The target is a Rieske domain-containing protein from Planctomycetota, and the stretch shown may be only one domain of it.

Target sequence: MSEFQRVASVDDIAPGERIAAIVDDVPVLVLRVGDNYYCIEDVCTHDGQPLTDGPLEGNEITCPRHGARFDVTSGAALSMPAFEAVPTYEVKIEDGAVLVSVT

The binder is a nanobody, numbered sequentially along the chain shown. Its starting sequence: QVQLQESGGGLVQAGGSLTLSCAVSGLTFSLYPMGWFRQAPGKEREFVAAIAMYGGYTYYTDSVKGRFTISRDNAKNTVFLQMNSLKPEDTAVYYCAAARIFSRRGLRREDDYDYWGQGTQVTVSS

A model of the two together, with the target as the first chain:
Amino acid sequence: MSEFQRVASVDDIAPGERIAAIVDDVPVLVLRVGDNYYCIEDVCTHDGQPLTDGPLEGNEITCPRHGARFDVTSGAALSMPAFEAVPTYEVKIEDGAVLVSVT
Amino acid sequence: QVQLQESGGGLVQAGGSLTLSCAVSGLTFSLYPMGWFRQAPGKEREFVAAIAMYGGYTYYTDSVKGRFTISRDNAKNTVFLQMNSLKPEDTAVYYCAAARIFSRRGLRREDDYDYWGQGTQVTVSS
């Protein structure tokens, strides 16, 4: 059974912003784009370091160190130097709460 | 069970130094940003310093910049606050905290922190 954990209320995350969380020892970002919520692993696949403070423009987060870009809806690597997608995780909204499962 | 335990507080003369330590158990420590807060008598608890996961970035309140240094030893599950050039205004109970769910931008708010220690008293005399 996938286990969802509450990480925020929907209003804790402004449009175009994110919140960081550690869920079952997985560091993740939960990002709000418009009224949609996405969850990616908080890691740049180029250098293995966090994406926490990366600029988010539309659906694209940019690694603050080397400028690799990733699509937050799918995890896809969009520009060099990254080749690998970032892992994504399931998000659901229940009763105004944002829940994440990393299993 | 997550536990945070501060040590290293005490009485020190103005201009002196102290090192605070916070031992952390019950977490995979390197993944958690850590912070120090302090509460002077009759005042609200205020942010002092924070250090990001793994030990990348550090953040300080303006009144301690250049005097205090936060660091972490991920092998010992310990975060430190080196306090130099202490002033009577630094007198407070100092609290260690860990963030599990947090906003970006410096980890400066109490609401960024989910686990707290009991506090250690620092008293700076003139």
């Amino acid at each position: 059974m996938s286990e969802f954990q509450r990480v925020a209320s929907v209003d804790d995350i402004a449009p175009g912003e994110r919140i960081a969380a550690i869920v079952d020892d997985v560091p993740v970002l939960v990002l709000r784009v418009g009224d949609n919520y996405y969850c990616i692993e908080d890691v740049c696949t180029h250098d293995g370091q966090p994406l926490t403070d990366g600029p988010l423009e539309g659906n694209e987060i940019t690694c603050p160190r080397h400028g690799a870009r990733f699509d937050v809806t799918s995890g896809a690597a969009l520009s060099m130097p990254a080749f690998e997608a970032v892992p994504t995780y399931e998000v659901k909204i229940e009763d105004g709460a944002v829940l994440v499962s990393v299993t | 069970q997550v536990q945070l335990q501060e040590s290293g507080g005490g009485l020190v003369q103005a201009g002196g130094s102290l090192t605070l330590s916070c031992a952390v158990s019950g977490l995979t420590f390197s993944l958690y940003p850590m912070g120090w807060f302090r509460q002077a008598p009759g005042k609200e608890r205020e942010f002092v310093a924070a250090i990001a996961m793994y030990g990348g970035y550090t953040y300080y309140t303006d009144s301690v910049k250049g005097r205090f240094t936060i660091s972490r030893d991920n092998a010992k599950n310990t975060v430190f606050l080196q306090m130099n050039s202490l002033k009577p205004e630094d007198t407070a109970v100092y609290y260690c905290a860990a963030a599990r769910i947090f906003s970006r931008r410096g980890l400066r708010r109490e609401d960024d922190y989910d686990y707290w220690g009991q506090g250690t008293q620092v008293t700076v005399s003139s």

Nobody has made or tested any of these binders; every structure and every binding effect below is a computer prediction.

## Threonine 28 to aspartate, isoleucine 101 to threonine

Seemingly, the variant carrying both changes had a far lower predicted affinity for the target than the running best, which at this point was the starting design. There, the binder's Thr28 hydrogen-bonded to the target's Asp25, and Ile101 packed against Val7 and Ile19. With the changes in place, the model settled on no reliable way of binding. One plausible reason is that Asp28 set a second negative charge close to Asp25. The two changes were not separated, and neither was kept.

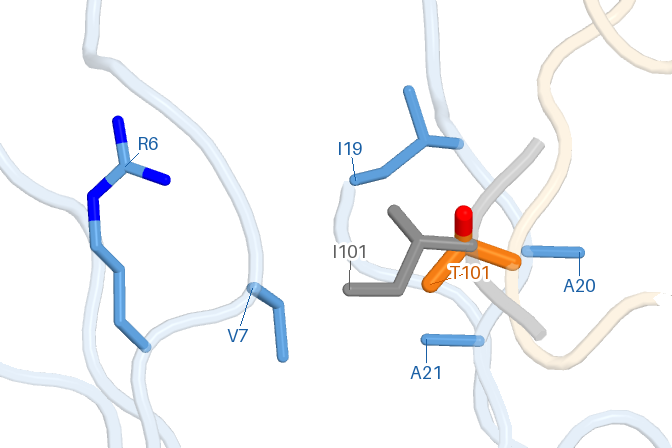
Close-up of isoleucine 101 to threonine, with the old side chain in gray, the new one in orange and target residues, including Val7 and Ile19, in blue. In every panel, a dashed line is a polar contact in that particular model; the discussion ignores those that don't recur across predictions.

## Tyrosine 59 to aspartate, phenylalanine 102 to arginine

Once both changes were in the sequence, affinity was predicted to be much lower. In the running best, still the starting design, Tyr59 only grazed the target's Asp53. Phe102 did more: its ring lay on Ala20, and its backbone hydrogen-bonded with the backbone of the same residue. The variant gave no trustworthy bound structure. Putting an aspartate near Asp53 probably invited repulsion, though arginine 102 may have done as much harm. The starting design stayed in place.

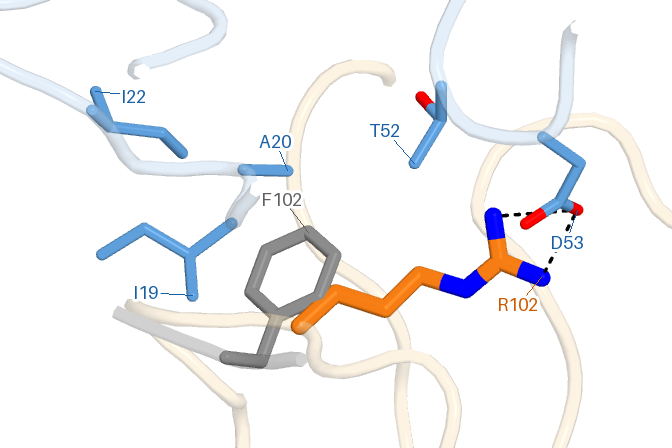
Close-up of phenylalanine 102 to arginine, with Ala20, Ile22 and Asp53 among the target residues drawn.

## Tyrosine 54 to arginine, tyrosine 59 to phenylalanine

The variant's engagement with the target likely faded, and by a wide margin. Tyr54 had packed on the target's Pro50, while Tyr59 made its slight contact with Asp53. Neither replacement could be placed with confidence. A flexible, charged side chain may simply have suited Pro50 poorly. Phenylalanine 59 differs from tyrosine only by a lost hydroxyl, but its share in the result is unknown. The starting design remained the running best.

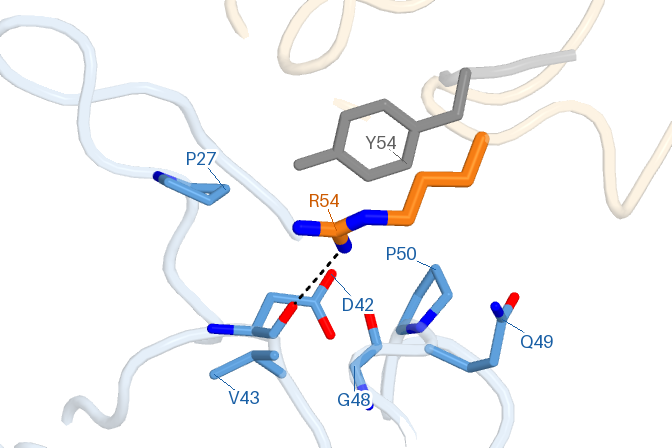
Close-up of tyrosine 54 to arginine, with Pro50, Gln49 and Asp42 among the target residues drawn.

## Alanine 99 to tyrosine, isoleucine 101 to phenylalanine

With these two changes made, recognition of the target was expected to deteriorate severely. Ala99 had just brushed the target's Ile22, and Ile101 had packed on Val7 and Ile19. Both replacements are larger, and the model found no convincing placement for them. Crowding is a reasonable inference, especially at position 99, where a very small side chain gave way to a large ring. The changes were dropped together, so their effects remain entangled.

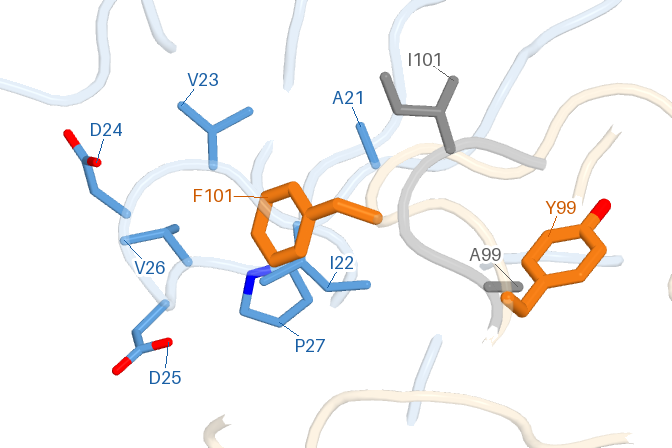
Close-up of isoleucine 101 to phenylalanine and alanine 99 to tyrosine, the variant laid onto the earlier design's pose, with Ile22 and Asp25 among the target residues drawn.

## Tyrosine 54 to tryptophan, phenylalanine 102 to tryptophan

Seemingly, this variant's predicted affinity was far below that of the running best. Tyr54 had rested on Pro50 and Phe102 on Ala20, with the backbone of Phe102 also bonded to that of Ala20. Both changes kept an aromatic side chain but enlarged it, and confidence in the bound structure vanished. The extra bulk may have been too much at one position or both. The starting design carried on unchanged.

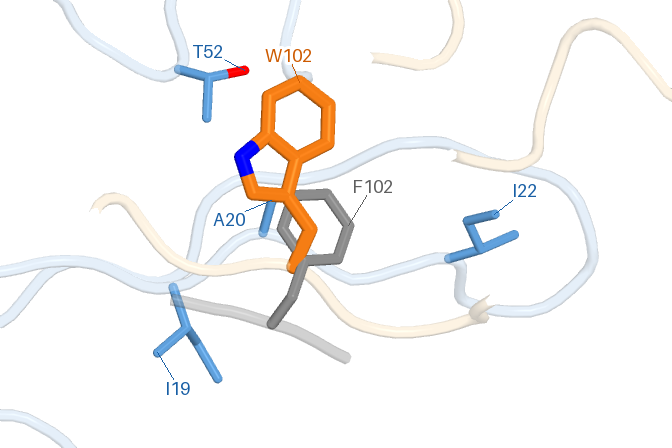
Close-up of phenylalanine 102 to tryptophan, with Ile19, Ala20, Ile22 and Thr52 of the target drawn.

## Tyrosine 54 to tryptophan

Once this change was in the sequence by itself, affinity was again predicted to be much lower. The contact at stake was the packing of Tyr54 on the target's Pro50, and no dependable arrangement replaced it. Tryptophan 54 was therefore enough to produce a large predicted loss without any help from position 102. Its greater size is the likeliest explanation, since its aromatic character was preserved. The running best kept Tyr54.

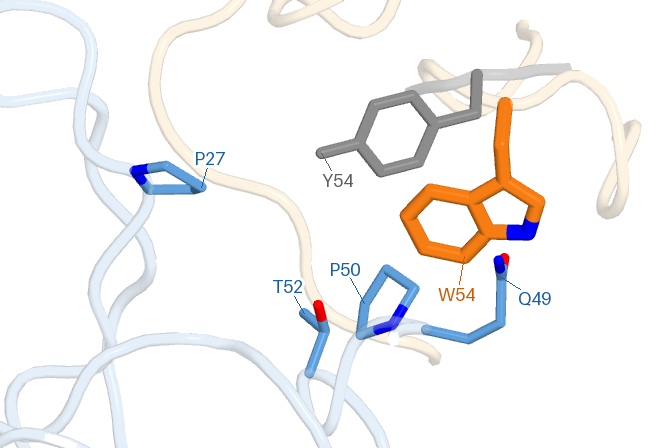
Close-up of tyrosine 54 to tryptophan, the variant laid onto the earlier design's pose, with Pro50 and Thr52 among the target residues drawn.

## Threonine 28 to serine, phenylalanine 102 to leucine

The variant's engagement with the target likely faded sharply. Serine keeps the hydroxyl of Thr28, which had been hydrogen-bonded to Asp25, whereas leucine removes the aromatic ring that Phe102 had laid on Ala20. The model could not commit to a bound pose. Loss of the ring is a possible cause, but the pairing leaves that unproven. Neither change went forward.

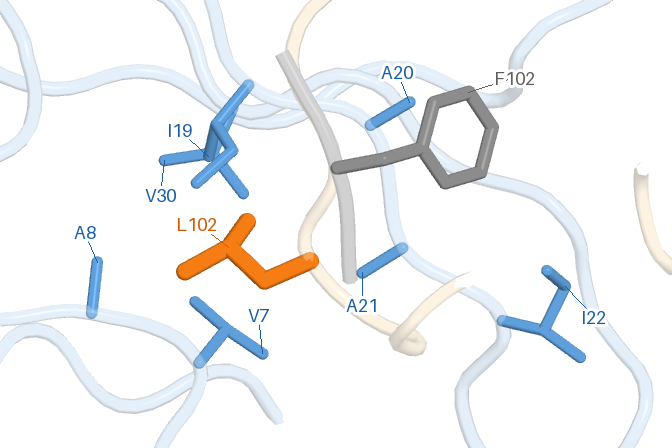
Close-up of phenylalanine 102 to leucine, the variant laid onto the earlier design's pose, with Ile19, Ala20 and Ile22 among the target residues drawn.

## Leucine 31 to phenylalanine, tyrosine 54 to lysine

With both changes made, recognition was expected to deteriorate greatly. Leu31 had packed on the target's Asp25 and Pro27, and Tyr54 on Pro50. No credible bound structure emerged for the variant. Lysine, like arginine earlier, would have offered Pro50 a flexible charged chain, which may be a poor match. What phenylalanine 31 contributed cannot be told from this pair. The starting design was still the running best.

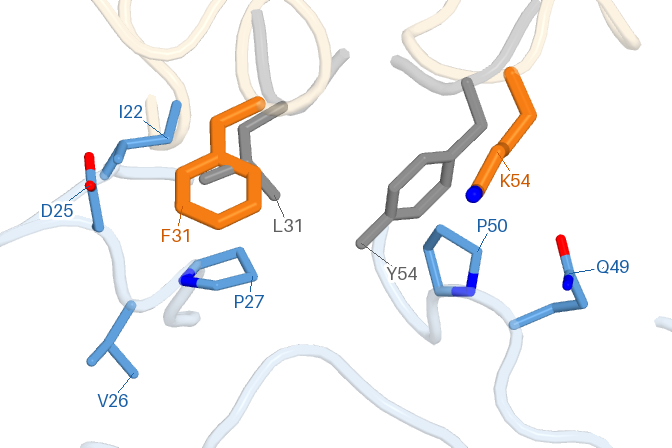
Close-up of leucine 31 to phenylalanine and tyrosine 54 to lysine, the variant laid onto the earlier design's pose, with Asp25, Pro27 and Pro50 among the target residues drawn.

## Methionine 53 to glutamine, tyrosine 57 to phenylalanine

Seemingly, this variant's predicted affinity for the target was higher than that of the running best. Met53 had packed on Pro50; Gln53 kept that packing and added a hydrogen bond to the target's Thr52. The polar side chain probably helped through this extra bond. Position 57 had no steady contact before or after the change, so its part is unclear. Both changes were carried forward, making a new running best with Gln53 and Phe57.

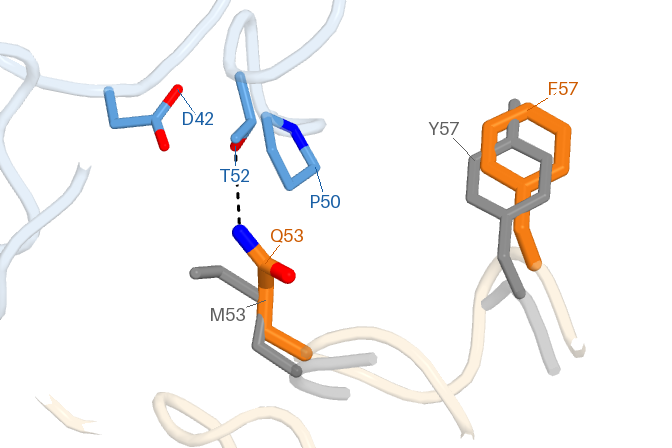
Close-up of methionine 53 to glutamine and tyrosine 57 to phenylalanine, with Asp42, Pro50 and Thr52 of the target drawn.

## Tyrosine 54 to glycine

Once glycine was at position 54, affinity was predicted to be much lower than that of the new running best. Tyr54 still packed on the target's Pro50 there, and glycine has no side chain with which to do so. The variant had no reliable bound pose. The contacts show what was removed, but one packing contact does not by itself explain so large a drop. Tyr54 was retained.

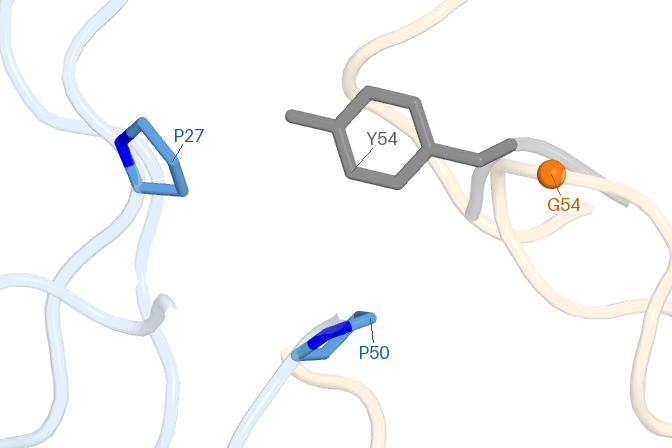
Close-up of tyrosine 54 to glycine, the variant laid onto the earlier design's pose, with Pro27 and Pro50 of the target drawn.

## Leucine 31 to tyrosine, arginine 104 to proline

The variant's engagement with the target likely intensified. Tyr31 kept the packing of Leu31 on Asp25 and Pro27 but lost its contact with Ile22. Arg104 had formed a salt bridge with the target's Glu17 while sitting close to the like-charged Arg18. Pro104 gave up the salt bridge, yet packed on Arg18, Thr52 and Asp53. Relief from the repulsion at Arg18 may have outweighed the lost bridge. Both changes joined the running best, with their separate effects unresolved.

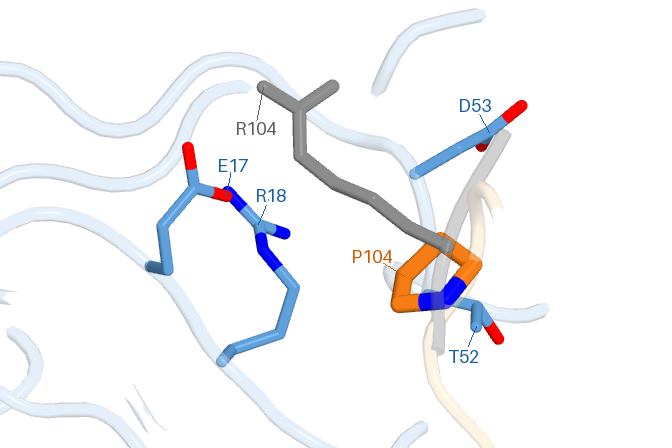
Close-up of arginine 104 to proline, with Glu17, Arg18, Thr52 and Asp53 of the target drawn.

## Alanine 99 to tryptophan

With this change made, recognition was expected to deteriorate badly. Ala99 touched the target's Ile22 only lightly, so little direct contact was at risk. Even so, the model could no longer settle on a way of binding. Tryptophan is far larger than alanine, and the site probably lacks room for it, an inference that also fits the earlier failure with tyrosine 99. The running best kept Ala99.

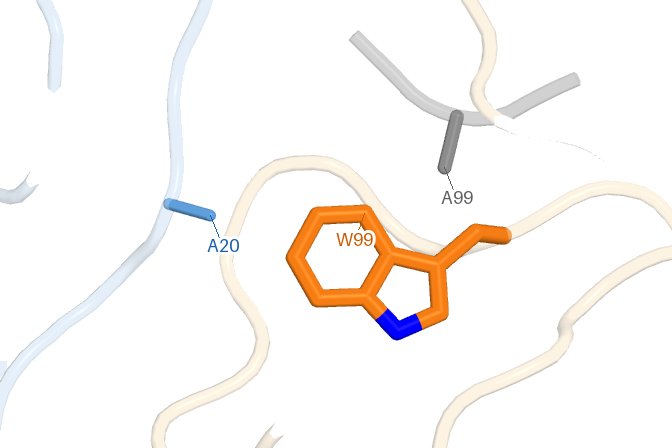
Close-up of alanine 99 to tryptophan, with Ala20 of the target drawn.

## Tyrosine 54 to glycine, on the updated design

Seemingly, the variant's predicted affinity was now higher than that of the running best. The same change had earlier been predicted to do great harm; this time the sequence also held Tyr31 and Pro104. The binder shifted on the target. Gly54 touched Pro50, Thr52 and Asp53 only lightly, but Ser30 now packed on Pro50, Gln53 packed on Thr52, and the backbone of Gly56 hydrogen-bonded to Asp53. In exchange, hydrogen bonds were lost from Thr28 to Asp25, from Gln53 to Thr52, and from the Arg100 side chain to the backbone of Ile22. The small glycine may have let its neighbours settle closer, though the contacts do not show why the background mattered. Gly54 was carried forward.

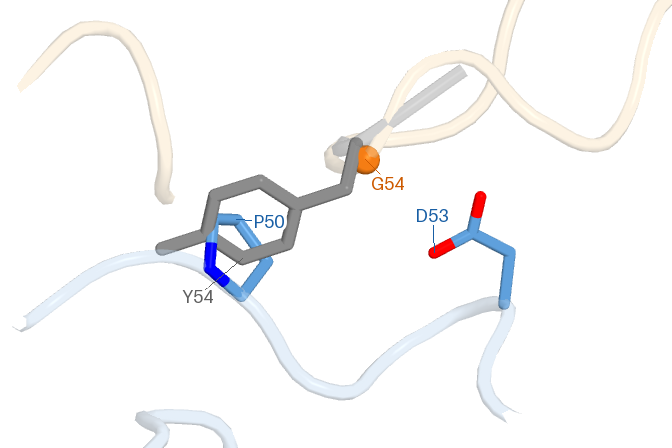
Close-up of tyrosine 54 to glycine, the old binder laid onto the new pose, with Pro50 and Asp53 of the target drawn.

## Isoleucine 101 to glycine

Once glycine replaced Ile101, affinity was predicted to be lower. Ile101 had made light contacts with Val7, Ile19, Ala20 and Ala21; Gly101 kept only a faint one with Ala20. Nearby, Arg100 stopped packing on Ile22, Phe102 on Ala20 and Ser103 on Ile19. Removing a greasy side chain from a largely nonpolar patch is the probable cause. Ile101 stayed.

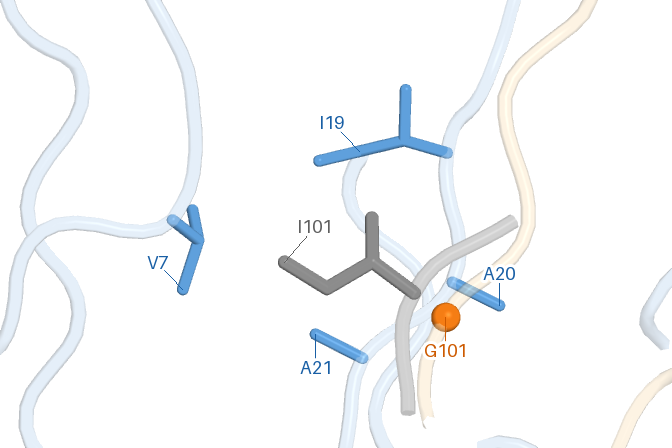
Close-up of isoleucine 101 to glycine, with Val7, Ile19, Ala20 and Ala21 of the target drawn.

## Glycine 56 to arginine

The variant's engagement with the target likely remained steady, about level with the running best. Arg56 kept the backbone hydrogen bond to Asp53 and packed its side chain on Asp53 and Pro64. The backbones of Gly54, Gly55 and Phe57 also gained hydrogen bonds to Asp53, while Phe102 lost its packing on Ala20. The gains and the loss may have roughly cancelled. The change was not carried forward.

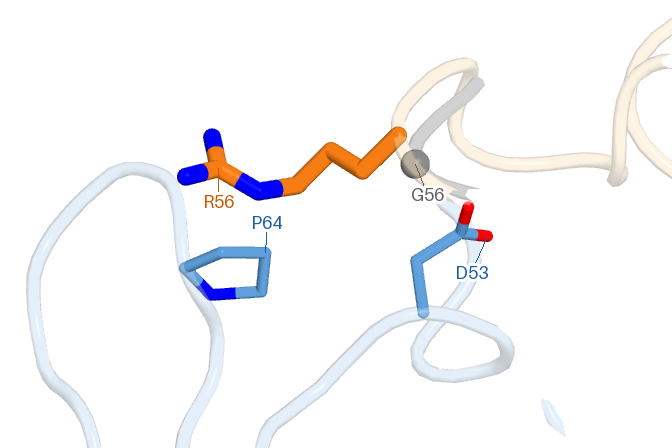
Close-up of glycine 56 to arginine, with Asp53 and Pro64 of the target drawn.

## Tyrosine 31 to histidine, phenylalanine 57 to leucine

With both changes made, recognition was expected to deteriorate. Tyr31 had packed on Ile22 and Pro27, but His31 reached only Pro27. Phe57 had packed on Arg18 and Asp53, but Leu57 kept only Asp53. Phe102 also lost its packing on Ala20. Smaller side chains probably covered less of the target, though the pair cannot be divided. Tyr31 and Phe57 stayed.

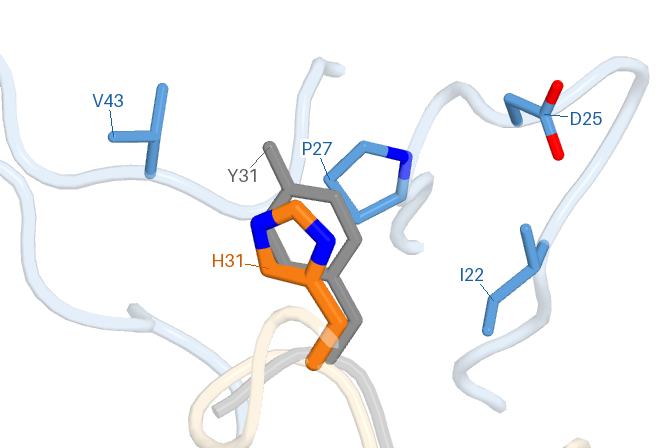
Close-up of tyrosine 31 to histidine, with Ile22, Asp25, Pro27 and Val43 of the target drawn.

## The final design

The best design was the one reached when glycine 54 was accepted. It differs from the start by Tyr31, Gln53, Gly54, Phe57 and Pro104, and its predicted affinity is far higher.

Final binder sequence: QVQLQESGGGLVQAGGSLTLSCAVSGLTFSYYPMGWFRQAPGKEREFVAAIAQGGGFTYYTDSVKGRFTISRDNAKNTVFLQMNSLKPEDTAVYYCAAARIFSPRGLRREDDYDYWGQGTQVTVSS

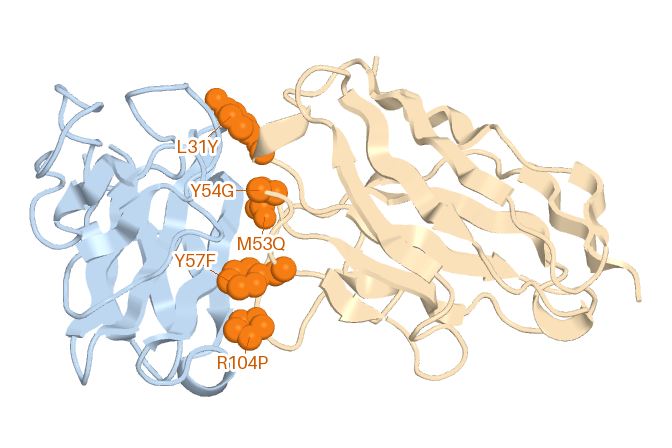
The whole final complex, with the target in pale blue, the binder in pale orange and the side chains that differ from the start as orange spheres.

## What this target wants from a binder

The predictions favor a nonpolar center to the third loop. Ile101 should stay greasy and of moderate size: glycine alone was worse, and threonine and phenylalanine fell in failed pairs. Phe102 looks best left alone, although arginine, tryptophan and leucine were each tried only alongside another change. Position 99 calls for something as small as alanine.

Around Pro50 and Thr52, polar Gln53 is favored, with Ser30 beside it. Position 54 depends on context: glycine works with Tyr31 and Pro104 present, while tryptophan failed alone and arginine and lysine failed in pairs. Aromatic Tyr31 and Phe57 cover Ile22, Pro27 and Arg18, though their benefits were never isolated.

Charge needs care. The final model pairs Arg105 with the target's Glu17, while proline at 104 avoids a positive charge beside Arg18. Added acids near Asp25 or Asp53 are best avoided, with the caveat that both were tested in pairs. Arginine at 56 appears tolerated, without a clear gain.